Substitutions in a minibinder designed against a bacterial lactamase

The target was a bacterial lactamase.

Target sequence: MEIKYFGHSFFRLKSKEMVLITNPFDSSLGLKVPPQAADIVLFSSLAKIELNKIINKTVSREKLFVIDNPGEYEVGGIFVLGTAGEKTTFYVMTMDGLRLVFLGGLSGKLSDKQIEEFDGVDILFLPVGDKEKLLAAKQAVEIINQVEPKIIIPMSYQLPGLKLDLAPLTVFLKEIGQEQKAPLDKLLITKDKLPLEKEVVILNARN

Starting binder sequence: MSKKDGKRFEKNKELRRRAEKKMKENGVDPKDYHITIVRKGNKVKIIADLKKKQRKKKLPRHLELEIKLED

Computed backbone of the complex, before any changes:
């Protein structure tokens, strides 16, 4: 699987056969993203964007399949579980034999039921830049300890040109003791190459 | 894979099998279609979109079927 980041909570997950995109945005957020193609688009909340202007369907499919609410979905061998959070939907994805959890729009703590659901997580996409900067960083670390993911990909933090009031990534990195972590342009990962000890992976925003 | 993932995996396999059986009962070959399965509660929706390589055949481009699960 290949994972690329485009800012805020916009990711592209690519397998040999399928492309899944999370929370795409238009230029109103102040970042320019080259046109992307996908088979599946996930939204944490209802989006008021013209999706067909920023995300194209792939060559192999007639339609872009949009998931924007709770439920169980199987699309092209990708399994997606949407579970309700506070004014958001969290997603558990099974793709390329990896179990991924996407906590887009997370604004507080996870319930005990949610923590129980998020078991065996290979990759956690975790917002770290909420307006409650220091508290959000501490809550992010607590969630990591509760979920015990193998890879943590921080998201939704301050970026040059991004028109959202978000904390710098460094606040989170200080709180987790990873101030010297170097970013990657993409993550290439398979189930058999997951780290033995948990690892923070910082992805450069591609814009 | 976690214990919960194992149970979901087995349930998803059975659901896929039931979906394909439902398609065949309706005269539709699952191999000709991209299949999407959506479950909300006890209702399962099967969405089938004709693969591009099959469009030269006289086949429906889009189909939707439903299965109601017993609780």
């Amino acid at each position: 699987m290949e994972i690329k980041y485009f800012g805020h909570s916009f990711f592209r997950l690519k397998s040999k056969e399928m492309v899944l995109i999370t929370n795409p945005f238009d230029s109103s957020l102040g970042l320019k993203v080259p046109p992307q193609a996908a088979d599946i688009v996930l939204f944490s909340s209802l989006a008021k964007i013209e999706l067909n202007k920023i995300i194209n369907k792939t060559v192999s499919r007639e339609k872009l399949f949009v998931i924007d609410n709770p439920g169980e979905y199987e699309v092209g061998g990708i399994f997606v579980l949407g579970t309700a959070g506070e004014k958001t939907t969290f997603y558990v994805m099974t793709m390329d034999g990896l179990r991924l959890v996407f906590l887009g729009g997370l604004s507080g703590k996870l319930s005990d039921k949610q923590i129980e659901e998020f078991d065996g997580v290979d990759i956690l996409f975790l917002p770290v830049g909420d307006k409650e900067k220091l508290l959000a960083a501490k809550q992010a670390v607590e969630i990591i300890n509760q979920v015990e993911p193998k890879i943590i990909i921080p998201m939704s933090y301050q970026l040059p040109g991004l028109k959202l009031d978000l904390a710098p990534l460094t606040v989170f990195l200080k709180e987790i003791g990873q101030e010297q972590k170097a970013p990657l342009d993409k993550l290439l990962i398979t189930k058999d190459k997951l780290p033995l000890e948990k690892e923070v992976v910082i992805l450069n925003a591609r814009n | 894979m976690s214990k919960k993932d194992g149970k979901r995996f087995e349930k998803n396999k059975e659901l896929r099998r039931r979906a394909e059986k439902k398609m065949k009962e309706n005269g539709v070959d699952p191999k000709d279609y991209h299949i999407t399965i959506v479950r909300k509660g006890n209702k399962v929706k099967i969405i089938a979109d004709l693969k591009k390589k099959q469009r030269k055949k006289k086949l429906p481009r889009h189909l939707e079927l439903e299965i109601k699960l017993e609780d």

The structures and binding effects reported here, however plausible, are only computed predictions, not measurements.

In round 1, the N12D/H62Y variant of the binder was predicted to keep roughly its affinity. D12, in the first helix, still lay against target F79 but brought a negative charge near target E72. On the third strand, Y62 rested on target K63, which histidine had only grazed. Repulsion and extra contact may have offset each other, or both may have mattered little. The starting design remained the baseline.

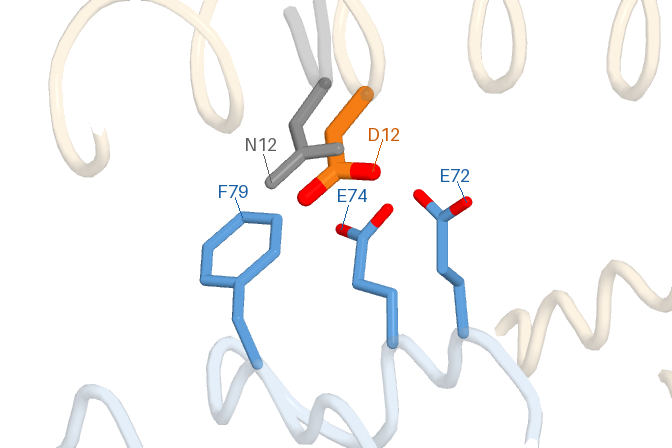
Binder N12D near target E72, E74 and F79, with the old side chain gray, the new one orange and target residues blue. The close-ups each come from a single predicted structure, whose polar contacts are dashed; the discussion ignores those that don't recur across predictions.

In round 2, the S2G/R16M/V38A variant looked, in the model, like a far worse binder than the baseline. It could not be placed reliably on the target. Previously, S2 had touched target D119, helical R16 had formed a salt bridge with target E74, and V38 on the first strand had leaned on target Y73. Losing a charge pair and trimming a hydrophobic side chain could both be costly, but their effects were inseparable. The baseline stood.

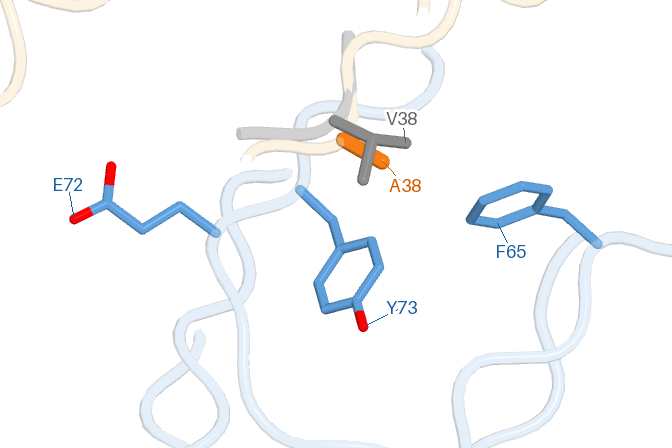
Binder V38A with target F65, E72 and Y73.

In round 3, F9M with L50I was an improvement over the baseline in terms of predicted binding. Neither phenylalanine nor methionine at helix position 9 held a steady target contact, and I50 on the second strand only brushed target E62. These contacts did not explain the gain, which may have arisen within the binder's own fold. Both substitutions were carried forward into a new baseline.

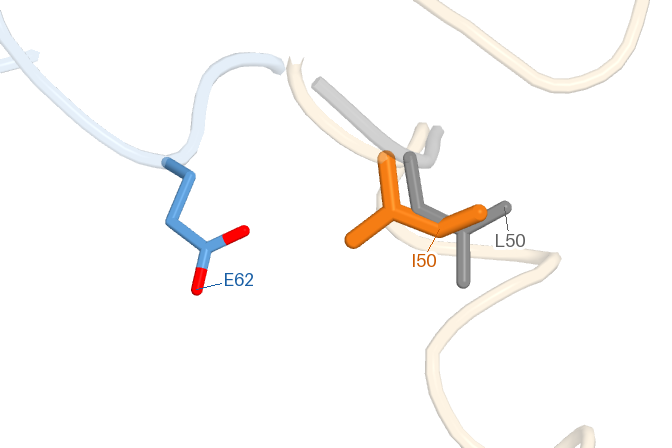
Binder L50I beside target E62.

In round 4, introducing M1L, R8Y and I37V gave much looser modelled binding. Helical R8 had formed a salt bridge with target E117, despite the positive target R99 nearby. Y8 hydrogen-bonded to E117 and lay against target L81 and R99, perhaps fitting poorly as a rigid ring. V37 kept the first strand's backbone hydrogen bond to target E74 but lost the packing there, while L1 just reached target K191. None was kept.

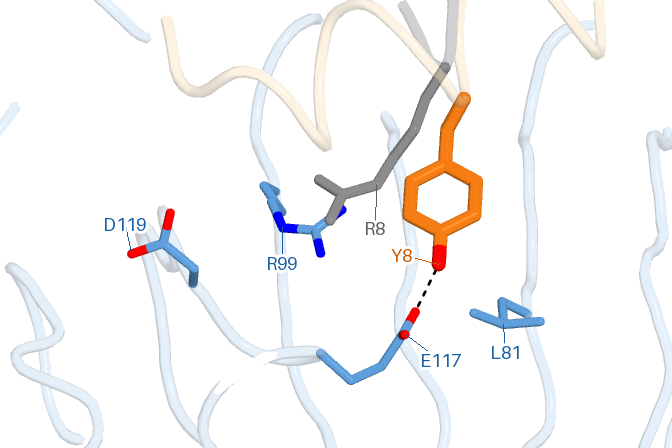
Binder R8Y among target L81, R99, E117 and D119.

In round 5, the R8W/N12D/K40D variant was predicted to lose much of its affinity. No trustworthy complex emerged. The substitutions removed the arginine paired with target E117 and the first-strand lysine hydrogen-bonded to target N69, while adding negative charge opposite an acidic surface. Since N12D had been tolerated in round 1, suspicion fell more on the bulky tryptophan and the charge reversal. The baseline was unchanged.

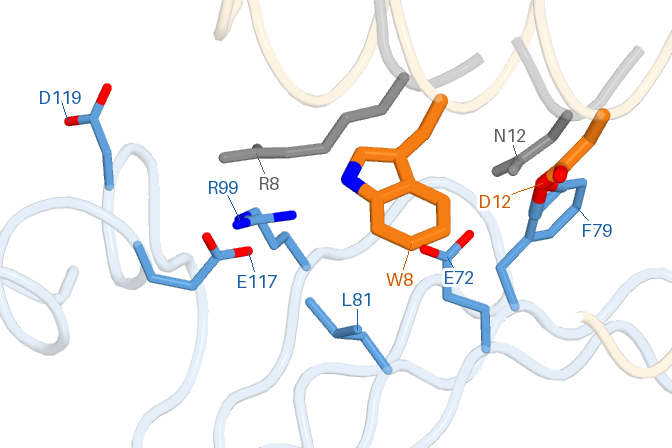
Binder R8W and N12D with target E72, F79, L81, R99, E117 and D119.

In round 6, the R16T/H62F variant looked like a worse binder than the baseline in the prediction. The short T16 lost arginine's salt bridge to target E74, and binder I37 stopped packing against that glutamate too. F62 settled against target E62 and K63. As a similar ring had been tolerated in round 1, the loss of contact with E74 seemed the likelier cause. Neither substitution was retained.

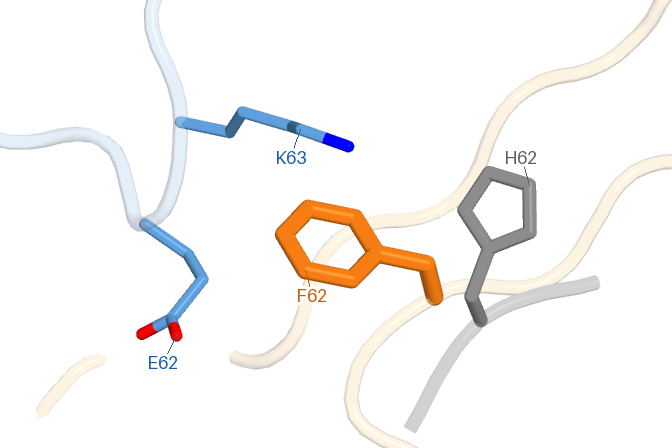
Binder H62F beside target E62 and K63.

In round 7, S2T, K58P and R61K together improved on the baseline in computed binding. T2 skimmed target G120 as well as D119. Loop position 58 stayed clear of the target, and K61 gave up arginine's salt bridge to target E62. Elsewhere, binder K52 paired with E62, binder D49 met target K63, and binder H34 moved its hydrogen bond from target S60 to target R61. Proline may have stiffened the loop into a useful shape, though no single substitution could be credited. All three entered the baseline.

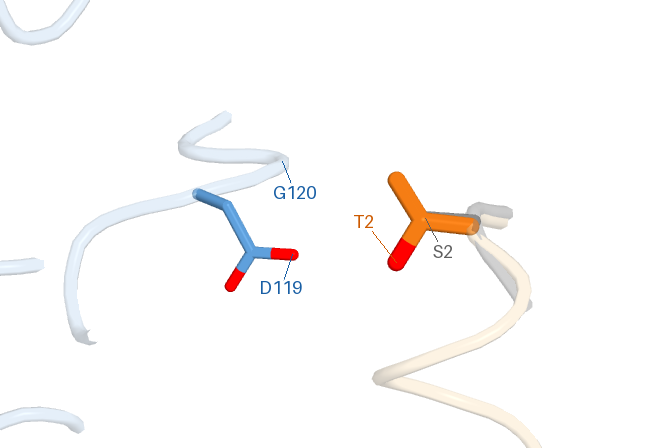
Binder S2T near target D119 and G120.

In round 8, introducing T36L and I37Y led to far looser predicted binding. On the first strand, L36 extended threonine's contact with target F65 to target Y73 and V75, and Y37 preserved the contacts with target E74. However, binder K11 lost its salt bridge to target E72, and binder N12 left target F79. The larger side chains may have nudged the helix aside. Both were discarded.

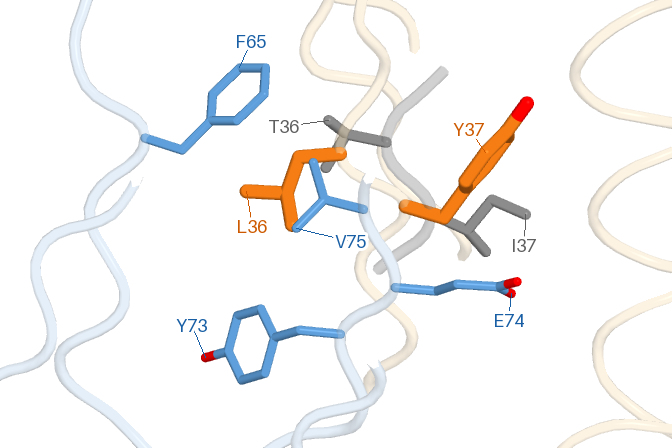
Binder T36L and I37Y with target F65, Y73, E74 and V75.

In round 9, the I35V/V38Q/K40H variant lost affinity in the model. All three lay on the first strand. V35, like isoleucine, hardly reached target E74 and G76, and Q38 still rested on target Y73. H40 kept the hydrogen bond to target N69 and added bonds to Y73 and the backbone of target P70. Partly burying a polar glutamine where valine had been might have outweighed these additions. The baseline stayed.

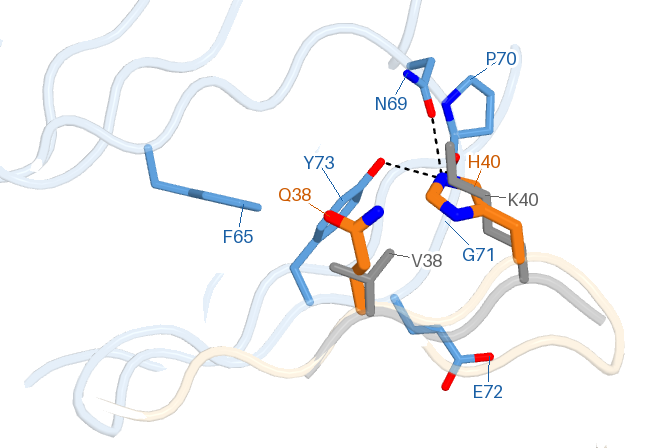
Binder K40H and V38Q with target F65, N69, P70, G71, E72 and Y73.

In round 10, the Q54D/K68I variant looked neither better nor worse than the baseline in predicted binding. Position 54, in a loop, and position 68, on the third strand, had no steady target contact before or after. Binder K52 exchanged its salt bridge with target E62 for a hydrogen bond to the backbone of target V59, suggesting some freedom at this edge. Neither substitution was adopted.

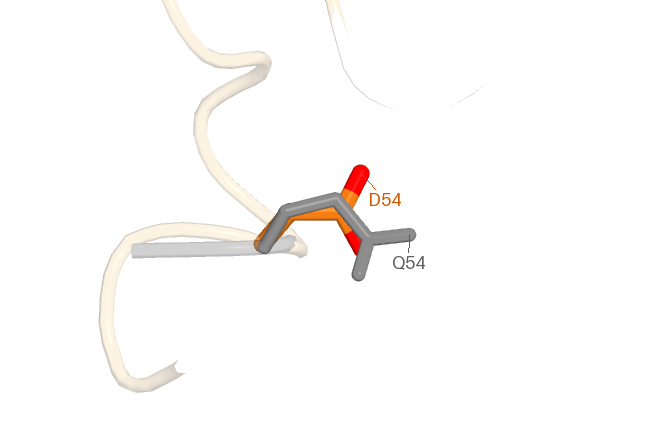
Binder Q54D, with no target residue close enough to be drawn.

In round 11, R8Q with R16H was neither a gain nor a loss in modelled binding. Q8 surrendered salt bridges to target E117 and D119 and only grazed target E72, but it also removed a positive charge from beside target R99, which may have compensated. H16 replaced the salt bridge to target E74 with a hydrogen bond and packing. Neither arginine therefore seemed indispensable, although the baseline retained both.

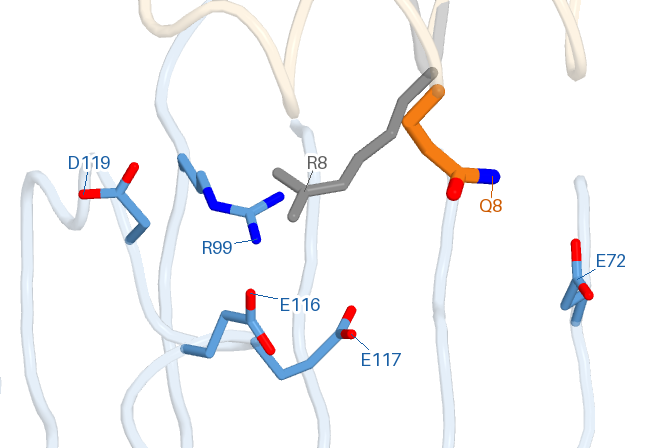
Binder R8Q with target E72, R99, E116, E117 and D119.

In round 12, introducing K4V, R39L and D49Q produced much looser computed binding. The model found no dependable arrangement for the complex. Helical K4 had formed a salt bridge with target E116, as had second-strand D49 with target K63, while R39 had lain along target E72, backbone bonded to backbone. Each substitution erased a charge facing an opposite one, but the blame could not be apportioned. None was kept.

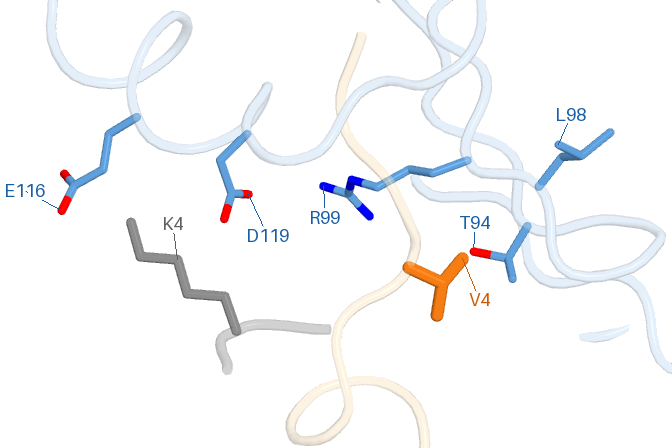
Binder K4V, laid onto the earlier design's pose, with target T94, L98, R99, E116 and D119.

In round 13, the D5N/I35H variant was predicted to suffer a large loss of affinity. Helical N5 traded aspartate's salt bridge with target R99 for hydrogen bonds to R99 and the backbone of target D119. H35 remained at the fringe of target E74 and G76. Neutral hydrogen bonds may have been a poor replacement for the charge pair, or histidine may have unsettled the binder's core. The baseline held.

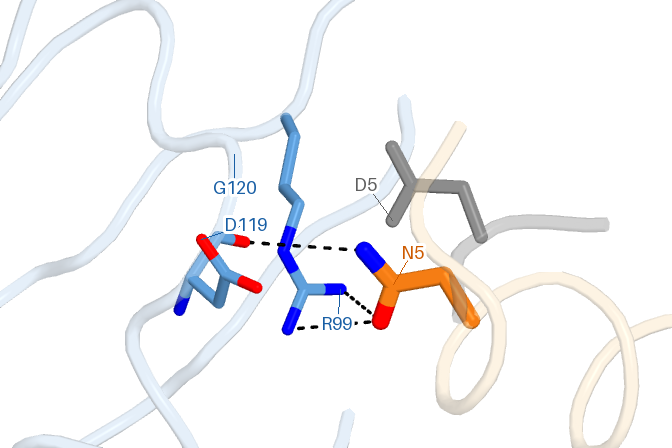
Binder D5N with target R99, D119 and G120.

In round 14, the M1A/I37L/V38I variant looked like a far worse binder in the model. Position 1 stayed off the target, L37 maintained the contacts with target E74, and I38 reached target F65 as well as Y73. Binder K40, however, lost its hydrogen bond to target N69. Such modest contact changes hardly explained so large a drop, though the paired strands may have been sensitive to side-chain shape. The variant was set aside.

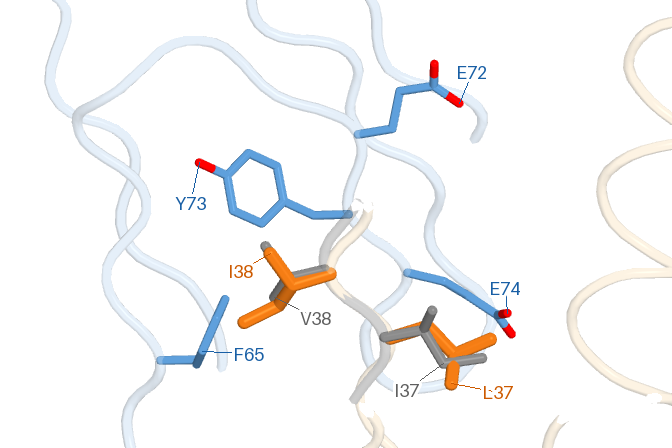
Binder I37L and V38I with target F65, E72, Y73 and E74.

In round 15, I37R, D49M and K52M together were a large step backward in predicted binding. R37 added a salt bridge to its contacts with target E74. M49 still touched target K63 but could not pair with its charge, and loop residue M52 lost the salt bridge to target E62. Those losses may have dominated, or the strand may have missed isoleucine, whose branching near the backbone favors an extended chain. The baseline was retained.

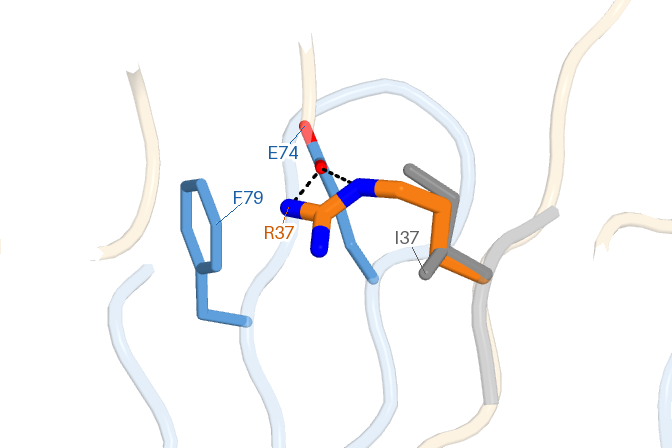
Binder I37R beside target E74 and F79.

In round 16, introducing T2S and R39E gave far looser binding in the prediction. S2 lost threonine's faint contact with target D119 and G120. E39 kept the backbone hydrogen bond to target E72 but set one carboxylate beside another, and binder D49 lost hold of target K63. Since serine had served at position 2 in earlier baselines, repulsion was the more plausible cause. Neither was carried forward.

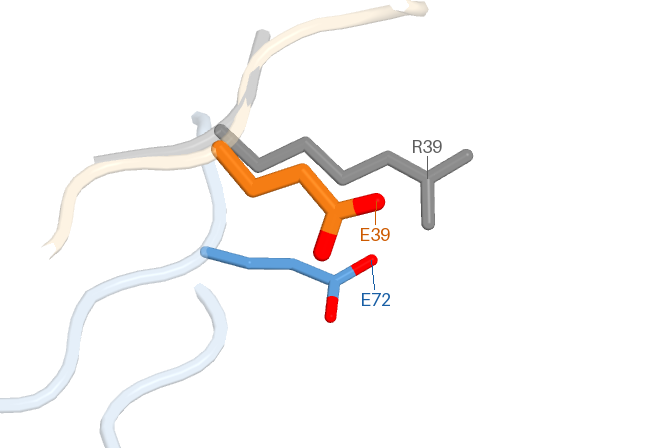
Binder R39E beside target E72.

In round 17, the R39E/R55L variant was computed to lose a great deal of affinity. E39 again faced the like charge of target E72, while loop residue L55 gave up arginine's salt bridge to target E62 and scarcely reached it. A similar outcome with a different companion substitution strengthened the case against glutamate at position 39. The baseline stood.

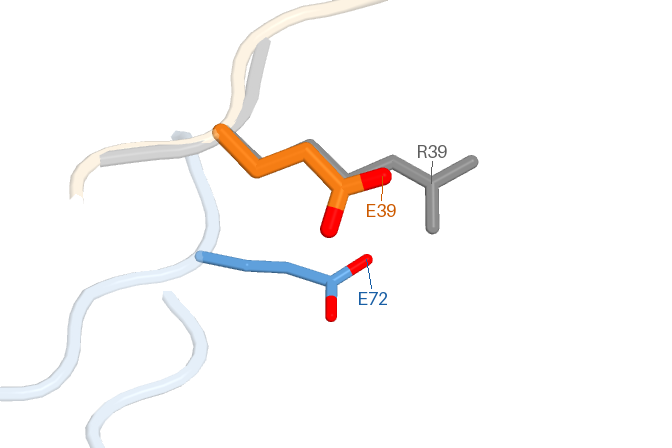
Binder R39E with target E72.

In round 18, the K4E/I37V/H62V variant looked about as good a binder as the baseline in the model. E4 lost lysine's contacts with target E116 and D119, V37 kept only the backbone bond to target E74, and V62 lightly touched target E62 and K63. This suggested that K4 was dispensable and that I37V alone had not caused the drop in round 4. The baseline was unchanged.

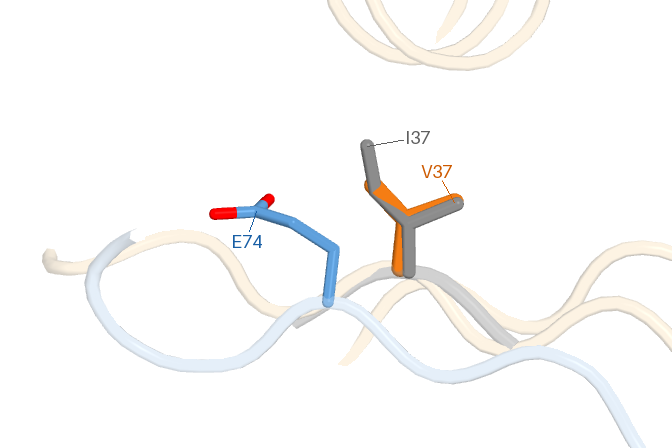
Binder I37V beside target E74.

The best design was thus the baseline from round 7, carrying S2T, F9M, L50I, K58P and R61K. It was predicted to bind far better than the starting design, with a confidently modelled interface.

Final binder sequence: MTKKDGKRMEKNKELRRRAEKKMKENGVDPKDYHITIVRKGNKVKIIADIKKKQRKKPLPKHLELEIKLED

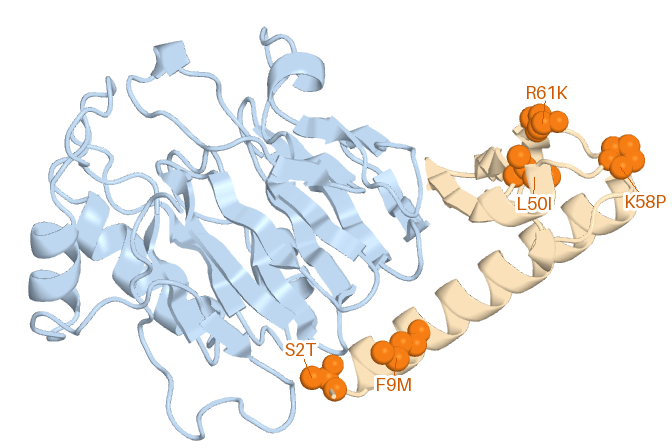
The whole final complex, with the target pale blue, the binder pale orange and side chains that differ from the start as orange spheres.

Because substitutions always came in groups, preferences at single positions remained inferences. The predictions favored a first strand in which binder residues 37 and 39 hydrogen-bonded through their backbones to target E74 and E72. They favored compact, branched side chains along it: T36 against target F65, isoleucine or valine at 37, and V38 against target Y73. Beyond these, they favored R39 beside target E72 and K40 reaching target N69.

Around that strand, the predictions favored complementary charges: binder D5 with target R99, D49 with target K63, and K52 and R55 with target E62. Binder position 16 seemed to need a polar side chain able to reach target E74, such as arginine or histidine, and position 8 a flexible polar one, such as arginine or glutamine. Binder positions 4, 12, 54, 62 and 68 accepted at least some change.

The predictions argued most consistently against glutamate at binder position 39, aromatic rings at 8, and reshaping positions 36 to 38 beyond valine at 37. Extra contacts often accompanied worse predicted binding, whereas the gains came with substitutions at the margins that left the central strand intact.